Design review of a nanobody against a Percomorphaceae CARD domain-containing protein

Target sequence: ICCQLLRRVLRFIQSISGPVLSSLLDKLLEKKVITAAEREEADTKHNKSERARCVFDTVYNKGEAAWLQMTKFLREEDPFLCKHLGIETE

Starting nanobody (VHH): DVQLQASGGGSVQAGGSLRLSCVASQNIDNFYQMGWYRQVPGSQRERVALIRGDETRYAGSVEGRFTISRDNAKNSIYLQMNNLKPEDSAVYYCRAVLDGIYWGQGTQVTVSS

This is the structural model for those sequences.
Amino acid sequence: ICCQLLRRVLRFIQSISGPVLSSLLDKLLEKKVITAAEREEADTKHNKSERARCVFDTVYNKGEAAWLQMTKFLREEDPFLCKHLGIETE
Amino acid sequence: DVQLQASGGGSVQAGGSLRLSCVASQNIDNFYQMGWYRQVPGSQRERVALIRGDETRYAGSVEGRFTISRDNAKNSIYLQMNNLKPEDSAVYYCRAVLDGIYWGQGTQVTVSS
Repeated sequence: ICCQLLRRVLRFIQSISGPVLSSLLDKLLEKKVITAAEREEADTKHNKSERARCVFDTVYNKGEAAWLQMTKFLREEDPFLCKHLGIETE
Repeated sequence: DVQLQASGGGSVQAGGSLRLSCVASQNIDNFYQMGWYRQVPGSQRERVALIRGDETRYAGSVEGRFTISRDNAKNSIYLQMNNLKPEDSAVYYCRAVLDGIYWGQGTQVTVSS
């Protein structure tokens, strides 16, 4: 389980596109999964990899409800990443 | 700055076929992904079919009936829609992901029983 989580973090950081990541942040803010302060923190990162790590860490630390919102978004907007992460819809 | 022009919509009887086309204003070789979404009034836009490189993904409701394809020489993607059902009636939108997310204006598909 811990090895799967680390693999998922690495795959997420390496594979998500900048535009999809920005859209994810917009959705998470809209659904109040993250706060404006958390969105601003992610936006301070200078490259995609750091921004993606920030987003993943924020969602992970907020627990299951936040994770479900992120996976729902990804299944609709980037199912190719979902396959890569092993979180395809059943 | 990417502009997408969708076309090919129309009215057809249930069981019929339509082919949608989406032409990009620039070369699509390096696009992250492209695809089709659809929306009926009062509902959220939903994924229909996406393509990335050689990989495709379909909504469950259209799998086996719809086929997405890409022609890089024409900067275009297509959606072949077979065995159309009334529930497929919607405005169909082309989407591209590159340095941003870009949408076409949409093309209406109406399927009558």

The site on this CARD domain-containing protein joined the stretch from Ser15 to Ser23 with a mostly helical segment from Arg75 to Lys83. The latter offered acidic Glu76, Glu77 and Asp78 beside nonpolar Pro79 and Phe80. All three nanobody CDRs took part, along with framework residues Tyr37 and Arg47.

Structures and binding changes alike were computed, not measured, and reflect how a model rated each predicted interface. Numbering runs sequentially along each chain. Every replacement was in the nanobody, and each mutant was compared with the baseline, the best design up to that point.

1. The first mutant combined Arg52Ser, Glu55Tyr and Arg57Tyr in CDR2. All three original residues lay against target Phe80. Glu55 also formed a salt bridge with target Lys83, and Arg57 with target Glu88. Binding was predicted to weaken greatly, and the start remained the baseline. The model could not place the mutant reliably, and no single replacement could be blamed.

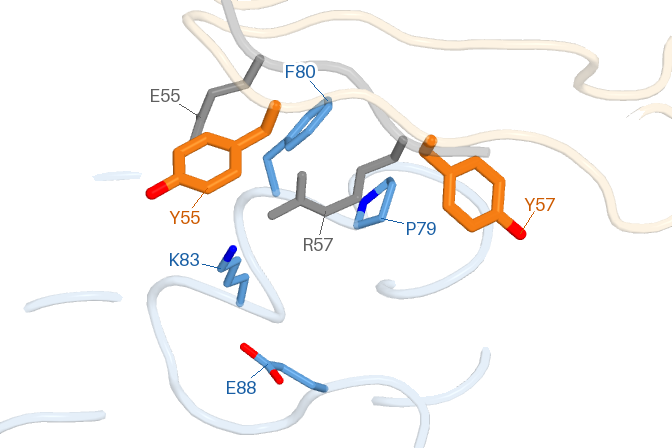
Arg57Tyr and Glu55Tyr near target Pro79, Phe80, Lys83 and Glu88, with old side chains gray, new ones orange and target residues blue. The close-ups each come from a single predicted structure, whose polar contacts are dashed; the text goes by what most predictions agree on, which may be fewer bonds.

2. Thr56Leu changed a CDR2 residue that only grazed target Phe80. The mutant was predicted to bind far worse and was dropped. Its placement was uncertain, and so slight an original contact did not explain the loss.

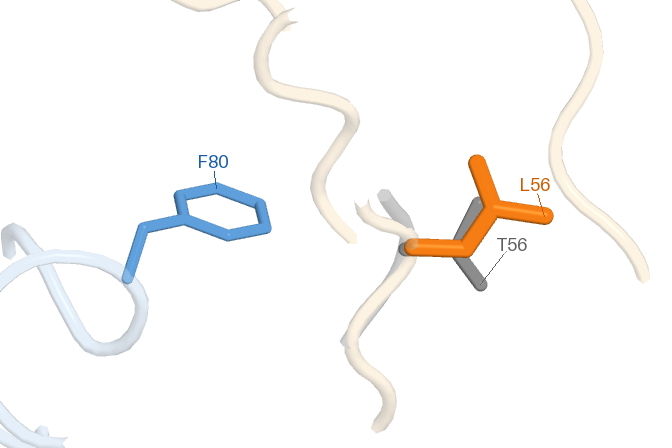
Thr56Leu beside target Phe80, laid onto the baseline pose.

3. Gln33Arg, Arg57Ser and Asp99Glu came together. Gln33 in CDR1 hydrogen-bonded to target Asp78 and rested on Phe80, Arg57 covered target Pro79 and Phe80, and Asp99 in CDR3 brushed target Pro19. Predicted binding fell sharply, so the baseline stood. No dependable pose emerged, though arginine may have been too long for the space Gln33 filled.

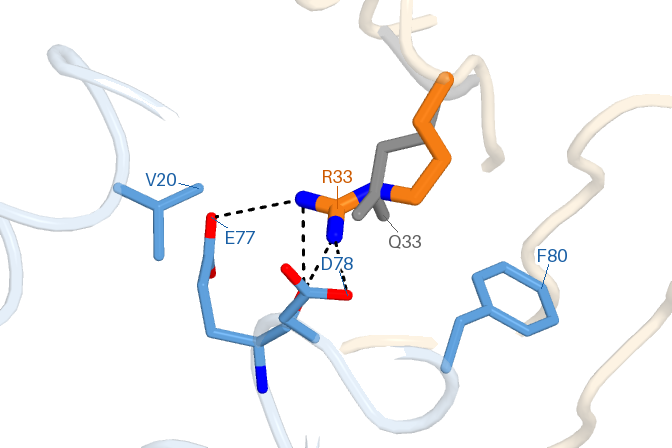
Gln33Arg with target Val20, Glu77, Asp78 and Phe80.

4. This mutant carried Tyr32Arg, Glu55Pro and Arg95Lys. Tyr32 hydrogen-bonded to the target's Ser15 backbone and Asp78, and Glu55 paired with target Lys83. Arg95 held target Glu77 through a salt bridge and a backbone hydrogen bond. The set was predicted to weaken binding severely and was discarded. The pose was unresolved, but disturbing several polar contacts at once was a plausible cause.

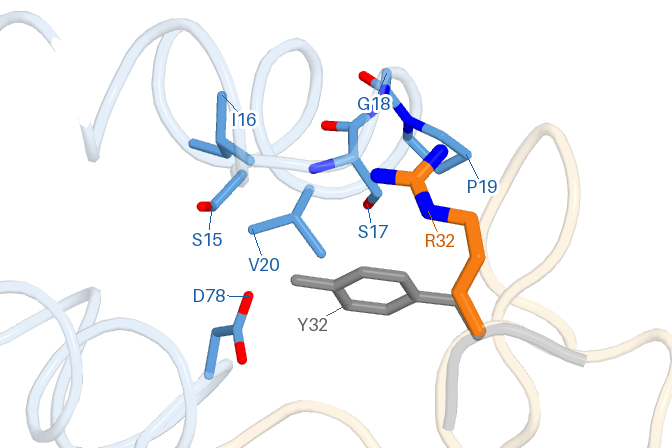
Tyr32Arg laid onto the baseline pose, near target Ser15, Ser17, Val20 and Asp78.

5. Asp99Asn removed a negative charge from a residue at the fringe of target Pro19. The mutant was predicted to bind worse and was not kept. It had no trustworthy pose, and the marginal contact offered no explanation.

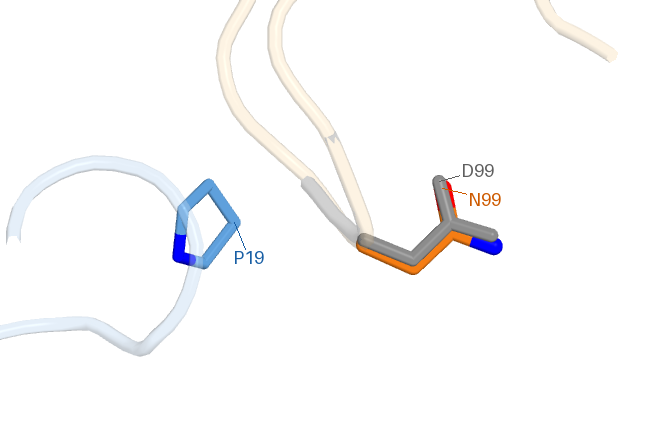
Asp99Asn beside target Pro19.

6. Glu55Leu put a hydrophobic side chain where glutamate had met target Phe80 and Lys83. Weaker binding was predicted, leaving the baseline unchanged. The model did not settle on a pose. Leucine might have suited this partly polar spot poorly, despite the neighboring ring.

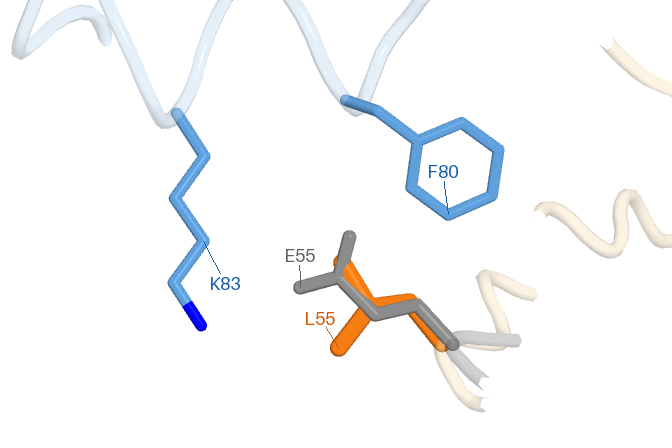
Glu55Leu with target Phe80 and Lys83.

7. Gln33His exchanged the amide that bonded to target Asp78 and lay on Phe80 for a ring. It was predicted to weaken binding greatly and was rejected. Although the pose was uncertain, the stiffer histidine probably could not reproduce glutamine's reach and hydrogen-bond geometry.

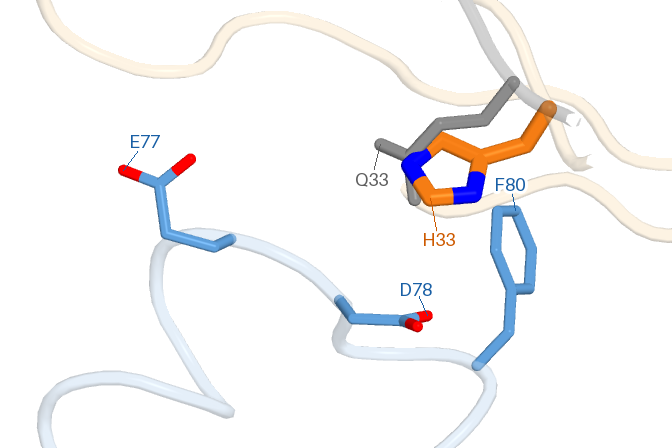
Gln33His with target Glu77, Asp78 and Phe80.

8. Glu55Arg, Val97Ile and Asp99Asn were combined. Glu55 contacted target Phe80 and Lys83, while in CDR3 Val97 sat against target Pro19 and Asp99 skimmed it. This mutant was predicted to bind better and became the baseline. Arg55 kept the Phe80 contact without the salt bridge, and Ile97 reached target Val20 as well as Pro19. Nearby, nanobody Arg57 no longer sat close to the like-charged target Lys83, and nanobody Arg47 lost contact with target Pro79. Wider hydrophobic contact and less repulsion may have helped, but neither was isolated. Asn99, unfavorable alone, still only skimmed Pro19.

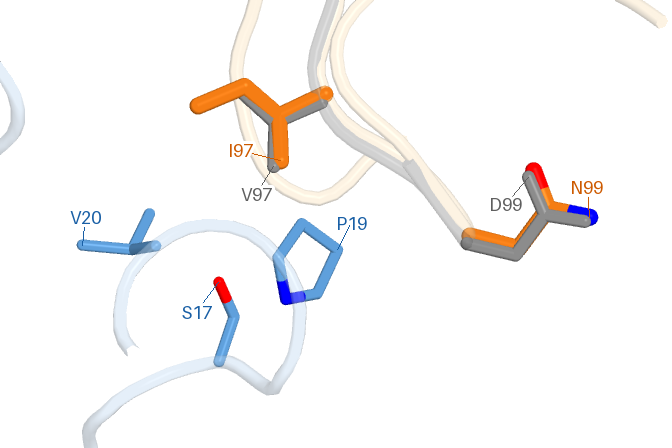
Val97Ile and Asp99Asn with target Ser17, Pro19 and Val20.

9. The next mutant had Arg57Tyr, Arg95Lys and Gly100Trp. Arg57 now formed salt bridges with target Glu88 and Glu90, Arg95 gripped target Glu77, and Gly100 lightly touched target Pro19. A large loss of binding was predicted, and the baseline was retained. No reliable pose was found. Lysine lacks arginine's broad hydrogen-bonding group, and tryptophan may have strained CDR3, so either could have contributed.

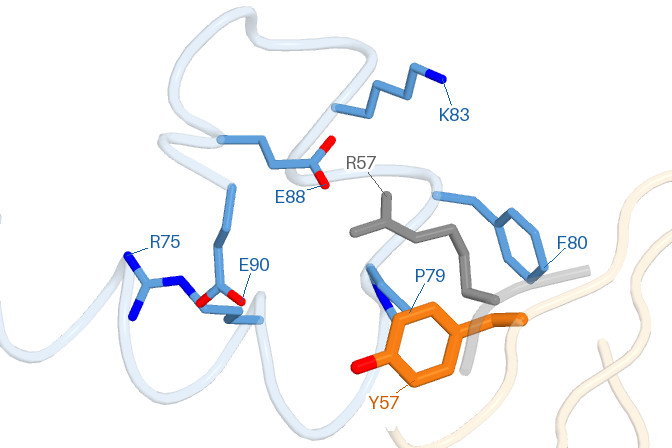
Arg57Tyr with target Pro79, Phe80, Lys83, Glu88 and Glu90.

10. Tyr32Arg, Arg57Lys and Leu98Arg were tried together. Tyr32 linked target Ser15 and Asp78, Arg57 spanned target Pro79, Phe80, Glu88 and Glu90, and Leu98 had a glancing contact with target Pro19. The mutant was predicted to bind much worse and was set aside. Its placement was unclear and the cause could not be separated, but extra positive charge was no general answer to this acidic site.

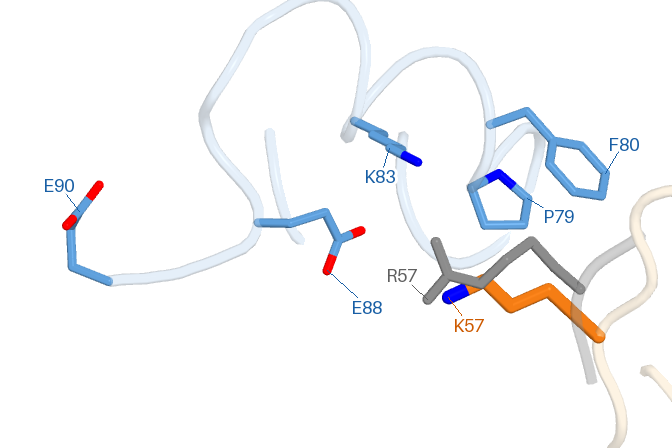
Arg57Lys with target Pro79, Phe80, Lys83, Glu88 and Glu90.

11. This mutant joined Tyr32Lys, Ile51Val and Arg57Ser. Tyr32 bonded to target Ser15 and Asp78, Ile51 grazed target Phe80, and Arg57 paired with target Glu88 and Glu90. Together they were predicted to strengthen binding, and all three entered the baseline. Lys32 merely brushed target Ser17, Val51 still grazed Phe80, and Ser57 kept target Pro79 and Phe80 without salt bridges. Nanobody Arg47 regained Pro79, while nanobody Tyr37 lost a hydrogen bond to target Glu77 and Ile97 lost target Val20. These changes did not readily explain the gain, though a smaller residue 57 may have let CDR2 settle better.

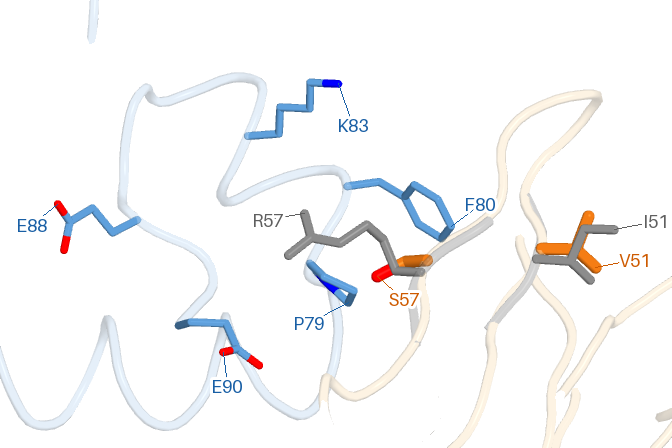
Arg57Ser and Ile51Val with target Pro79, Phe80, Lys83, Glu88 and Glu90.

12. Arg55Tyr, Thr56Ser and Ser57Arg altered consecutive CDR2 residues. Arg55 lay on target Phe80, Thr56 at its edge, and Ser57 against both it and Pro79. The prediction was for far weaker binding, so the baseline held. Those contacts persisted, and Arg57 restored a salt bridge to target Glu88. The contacts therefore did not account for the loss, and that salt bridge was not enough to prevent it.

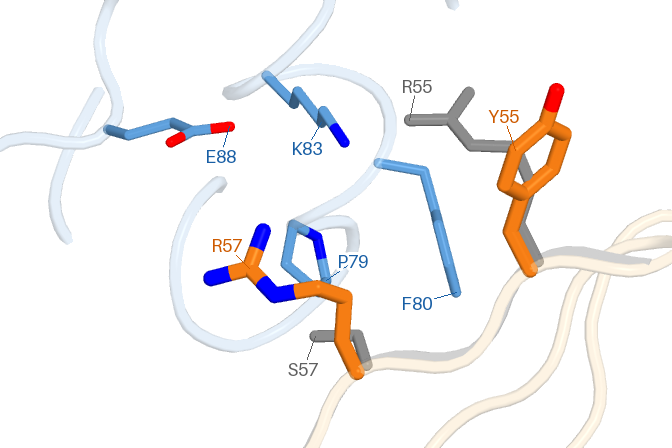
Ser57Arg and Arg55Tyr with target Pro79, Phe80, Lys83 and Glu88.

13. Gln33Tyr, Arg55Trp and Ile101Gln came as a set. Gln33 bonded to target Asp78, Arg55 rested on target Phe80, and Ile101 covered target Pro19. They were predicted to weaken binding drastically and were not carried forward. The pose was unreliable. The new rings may have crowded Phe80, or glutamine may have been too polar for Pro19.

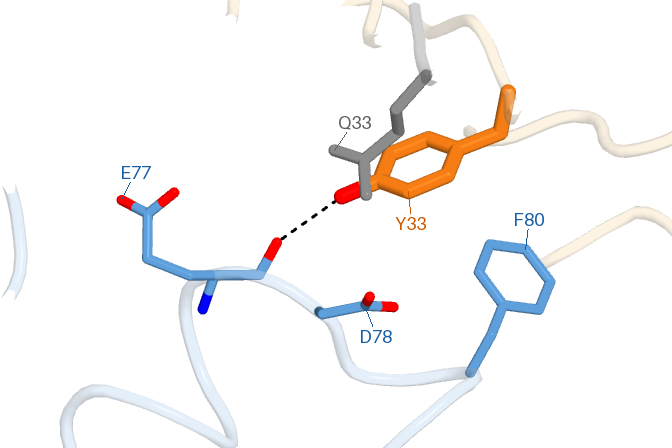
Gln33Tyr with target Glu77, Asp78 and Phe80.

14. Lys32Tyr returned the starting residue to a position where lysine scarcely reached target Ser17. It was predicted to strengthen binding and was adopted into the baseline. Tyr32 again hydrogen-bonded to the target's Ser15 backbone and Asp78, and lay against Ser17, Val20 and Asp78. Nanobody Ile97 also recovered Val20. A rigid ring with a hydroxyl apparently tied both parts of the site together, suggesting that mutant 11 had gained despite its lysine.

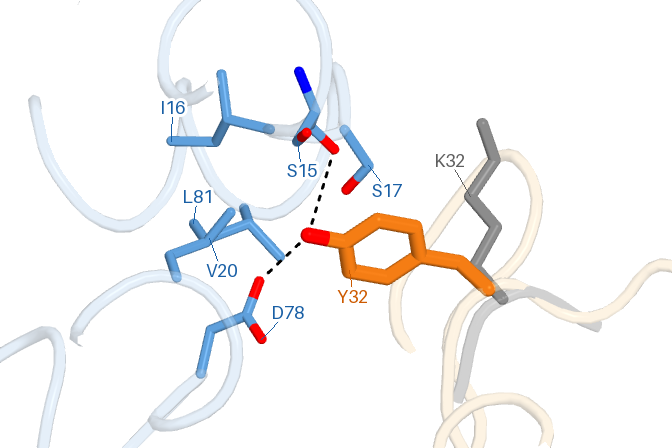
Lys32Tyr with target Ser15, Ser17, Val20, Asp78 and Leu81.

15. Gln33Leu was combined with the reversions Arg55Glu and Asn99Asp. Gln33 bonded to target Asp78, Arg55 lay on target Phe80 near Lys83, and Asn99 brushed target Pro19. The mutant was predicted to bind worse and was dropped. Leu33 touched Asp78 and Phe80 but could not hydrogen-bond. Glu55 stayed on Phe80 without regaining its salt bridge, Asp99 remained peripheral, and nanobody Ile97 lost target Val20. A nonpolar residue against Asp78 was a likely cost, though it was not tested alone.

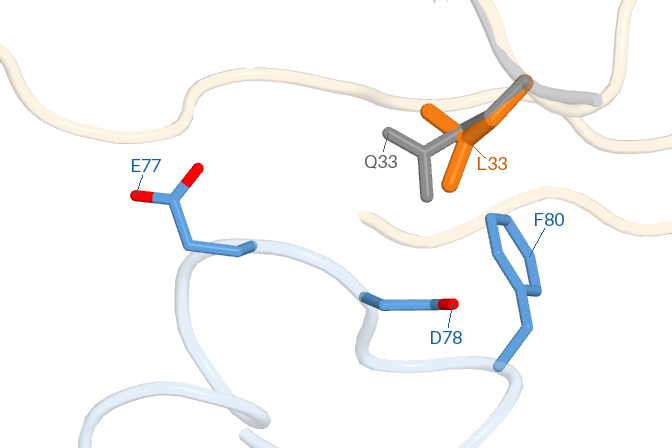
Gln33Leu with target Glu77, Asp78 and Phe80.

16. This mutant carried Tyr32Asp, Arg55Asp and Arg95Leu. The original residues bonded to target Ser15 and Asp78, lay on target Phe80, and paired with target Glu77, respectively. Predicted binding dropped steeply, and the baseline stayed. The model gave no credible placement. Adding acids and removing the partner of Glu77 probably clashed with the site's negative charge.

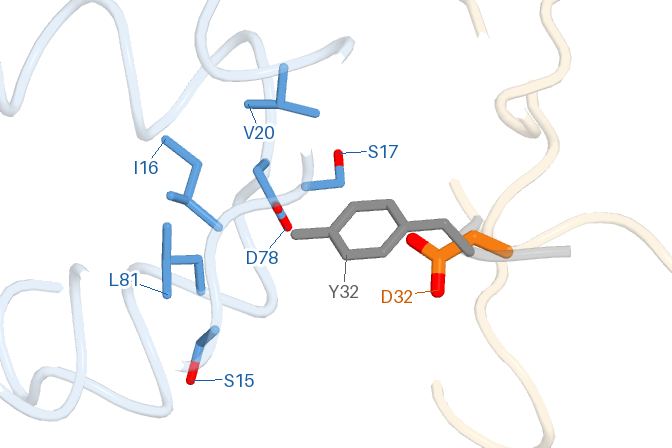
Tyr32Asp with target Ser15, Ser17, Val20, Asp78 and Leu81.

17. Arg55Lys swapped one long basic residue for another at the spot on target Phe80, close to Lys83. Binding was predicted to stay about the same, and arginine was kept. Lys55 had the same neighbors, suggesting that arginine's guanidinium group was not specifically needed.

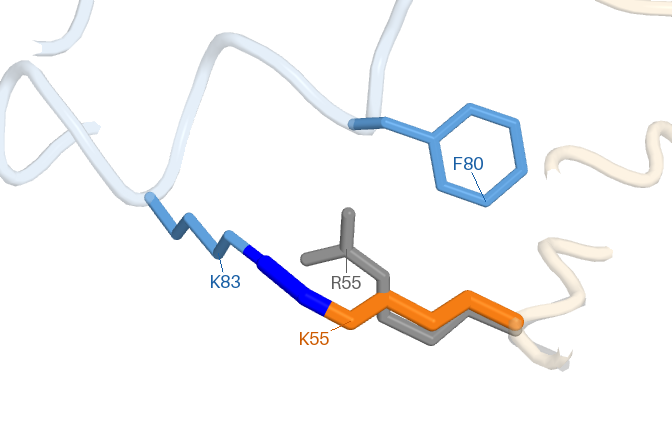
Arg55Lys with target Phe80 and Lys83.

The best design was mutant 14, which differed from the start by Ile51Val, Glu55Arg, Arg57Ser, Val97Ile and Asp99Asn. It was predicted to bind far better than the start, with a confidently modelled interface.

Final nanobody: DVQLQASGGGSVQAGGSLRLSCVASQNIDNFYQMGWYRQVPGSQRERVALVRGDRTSYAGSVEGRFTISRDNAKNSIYLQMNNLKPEDSAVYYCRAILNGIYWGQGTQVTVSS

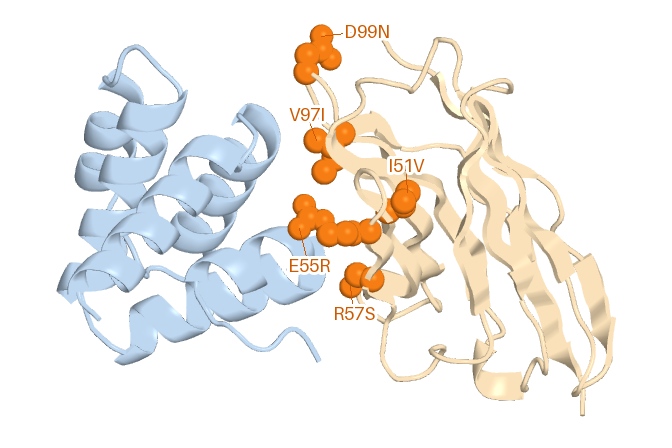
The final complex, with the target pale blue, the nanobody pale orange and side chains that differ from the start as orange spheres.

The predictions favored precise polar partners for the target's acidic segment. Nanobody Tyr32 and Gln33, both hydrogen-bonded to target Asp78, had the clearest support from single replacements. Nanobody Arg95 paired with target Glu77, and every mutant lacking it was predicted to bind far worse, although each carried other changes. Framework Tyr37 and Arg47, never varied, held the target backbone at Arg75 and Glu76.

On the nonpolar patches, the favored design placed Ile97 against target Pro19 and Val20, with Ile101 also on Pro19. It covered target Pro79 and Phe80 with Leu50 and a small Ser57, while Arg52 and a long basic residue at 55 also lay on Phe80. Salt bridges to target Lys83, Glu88 and Glu90 appeared dispensable. The predictions argued against replacing nanobody Tyr32 or Gln33, against leucine at 55 or 56, and, less directly, against aromatic side chains at 55 or 57.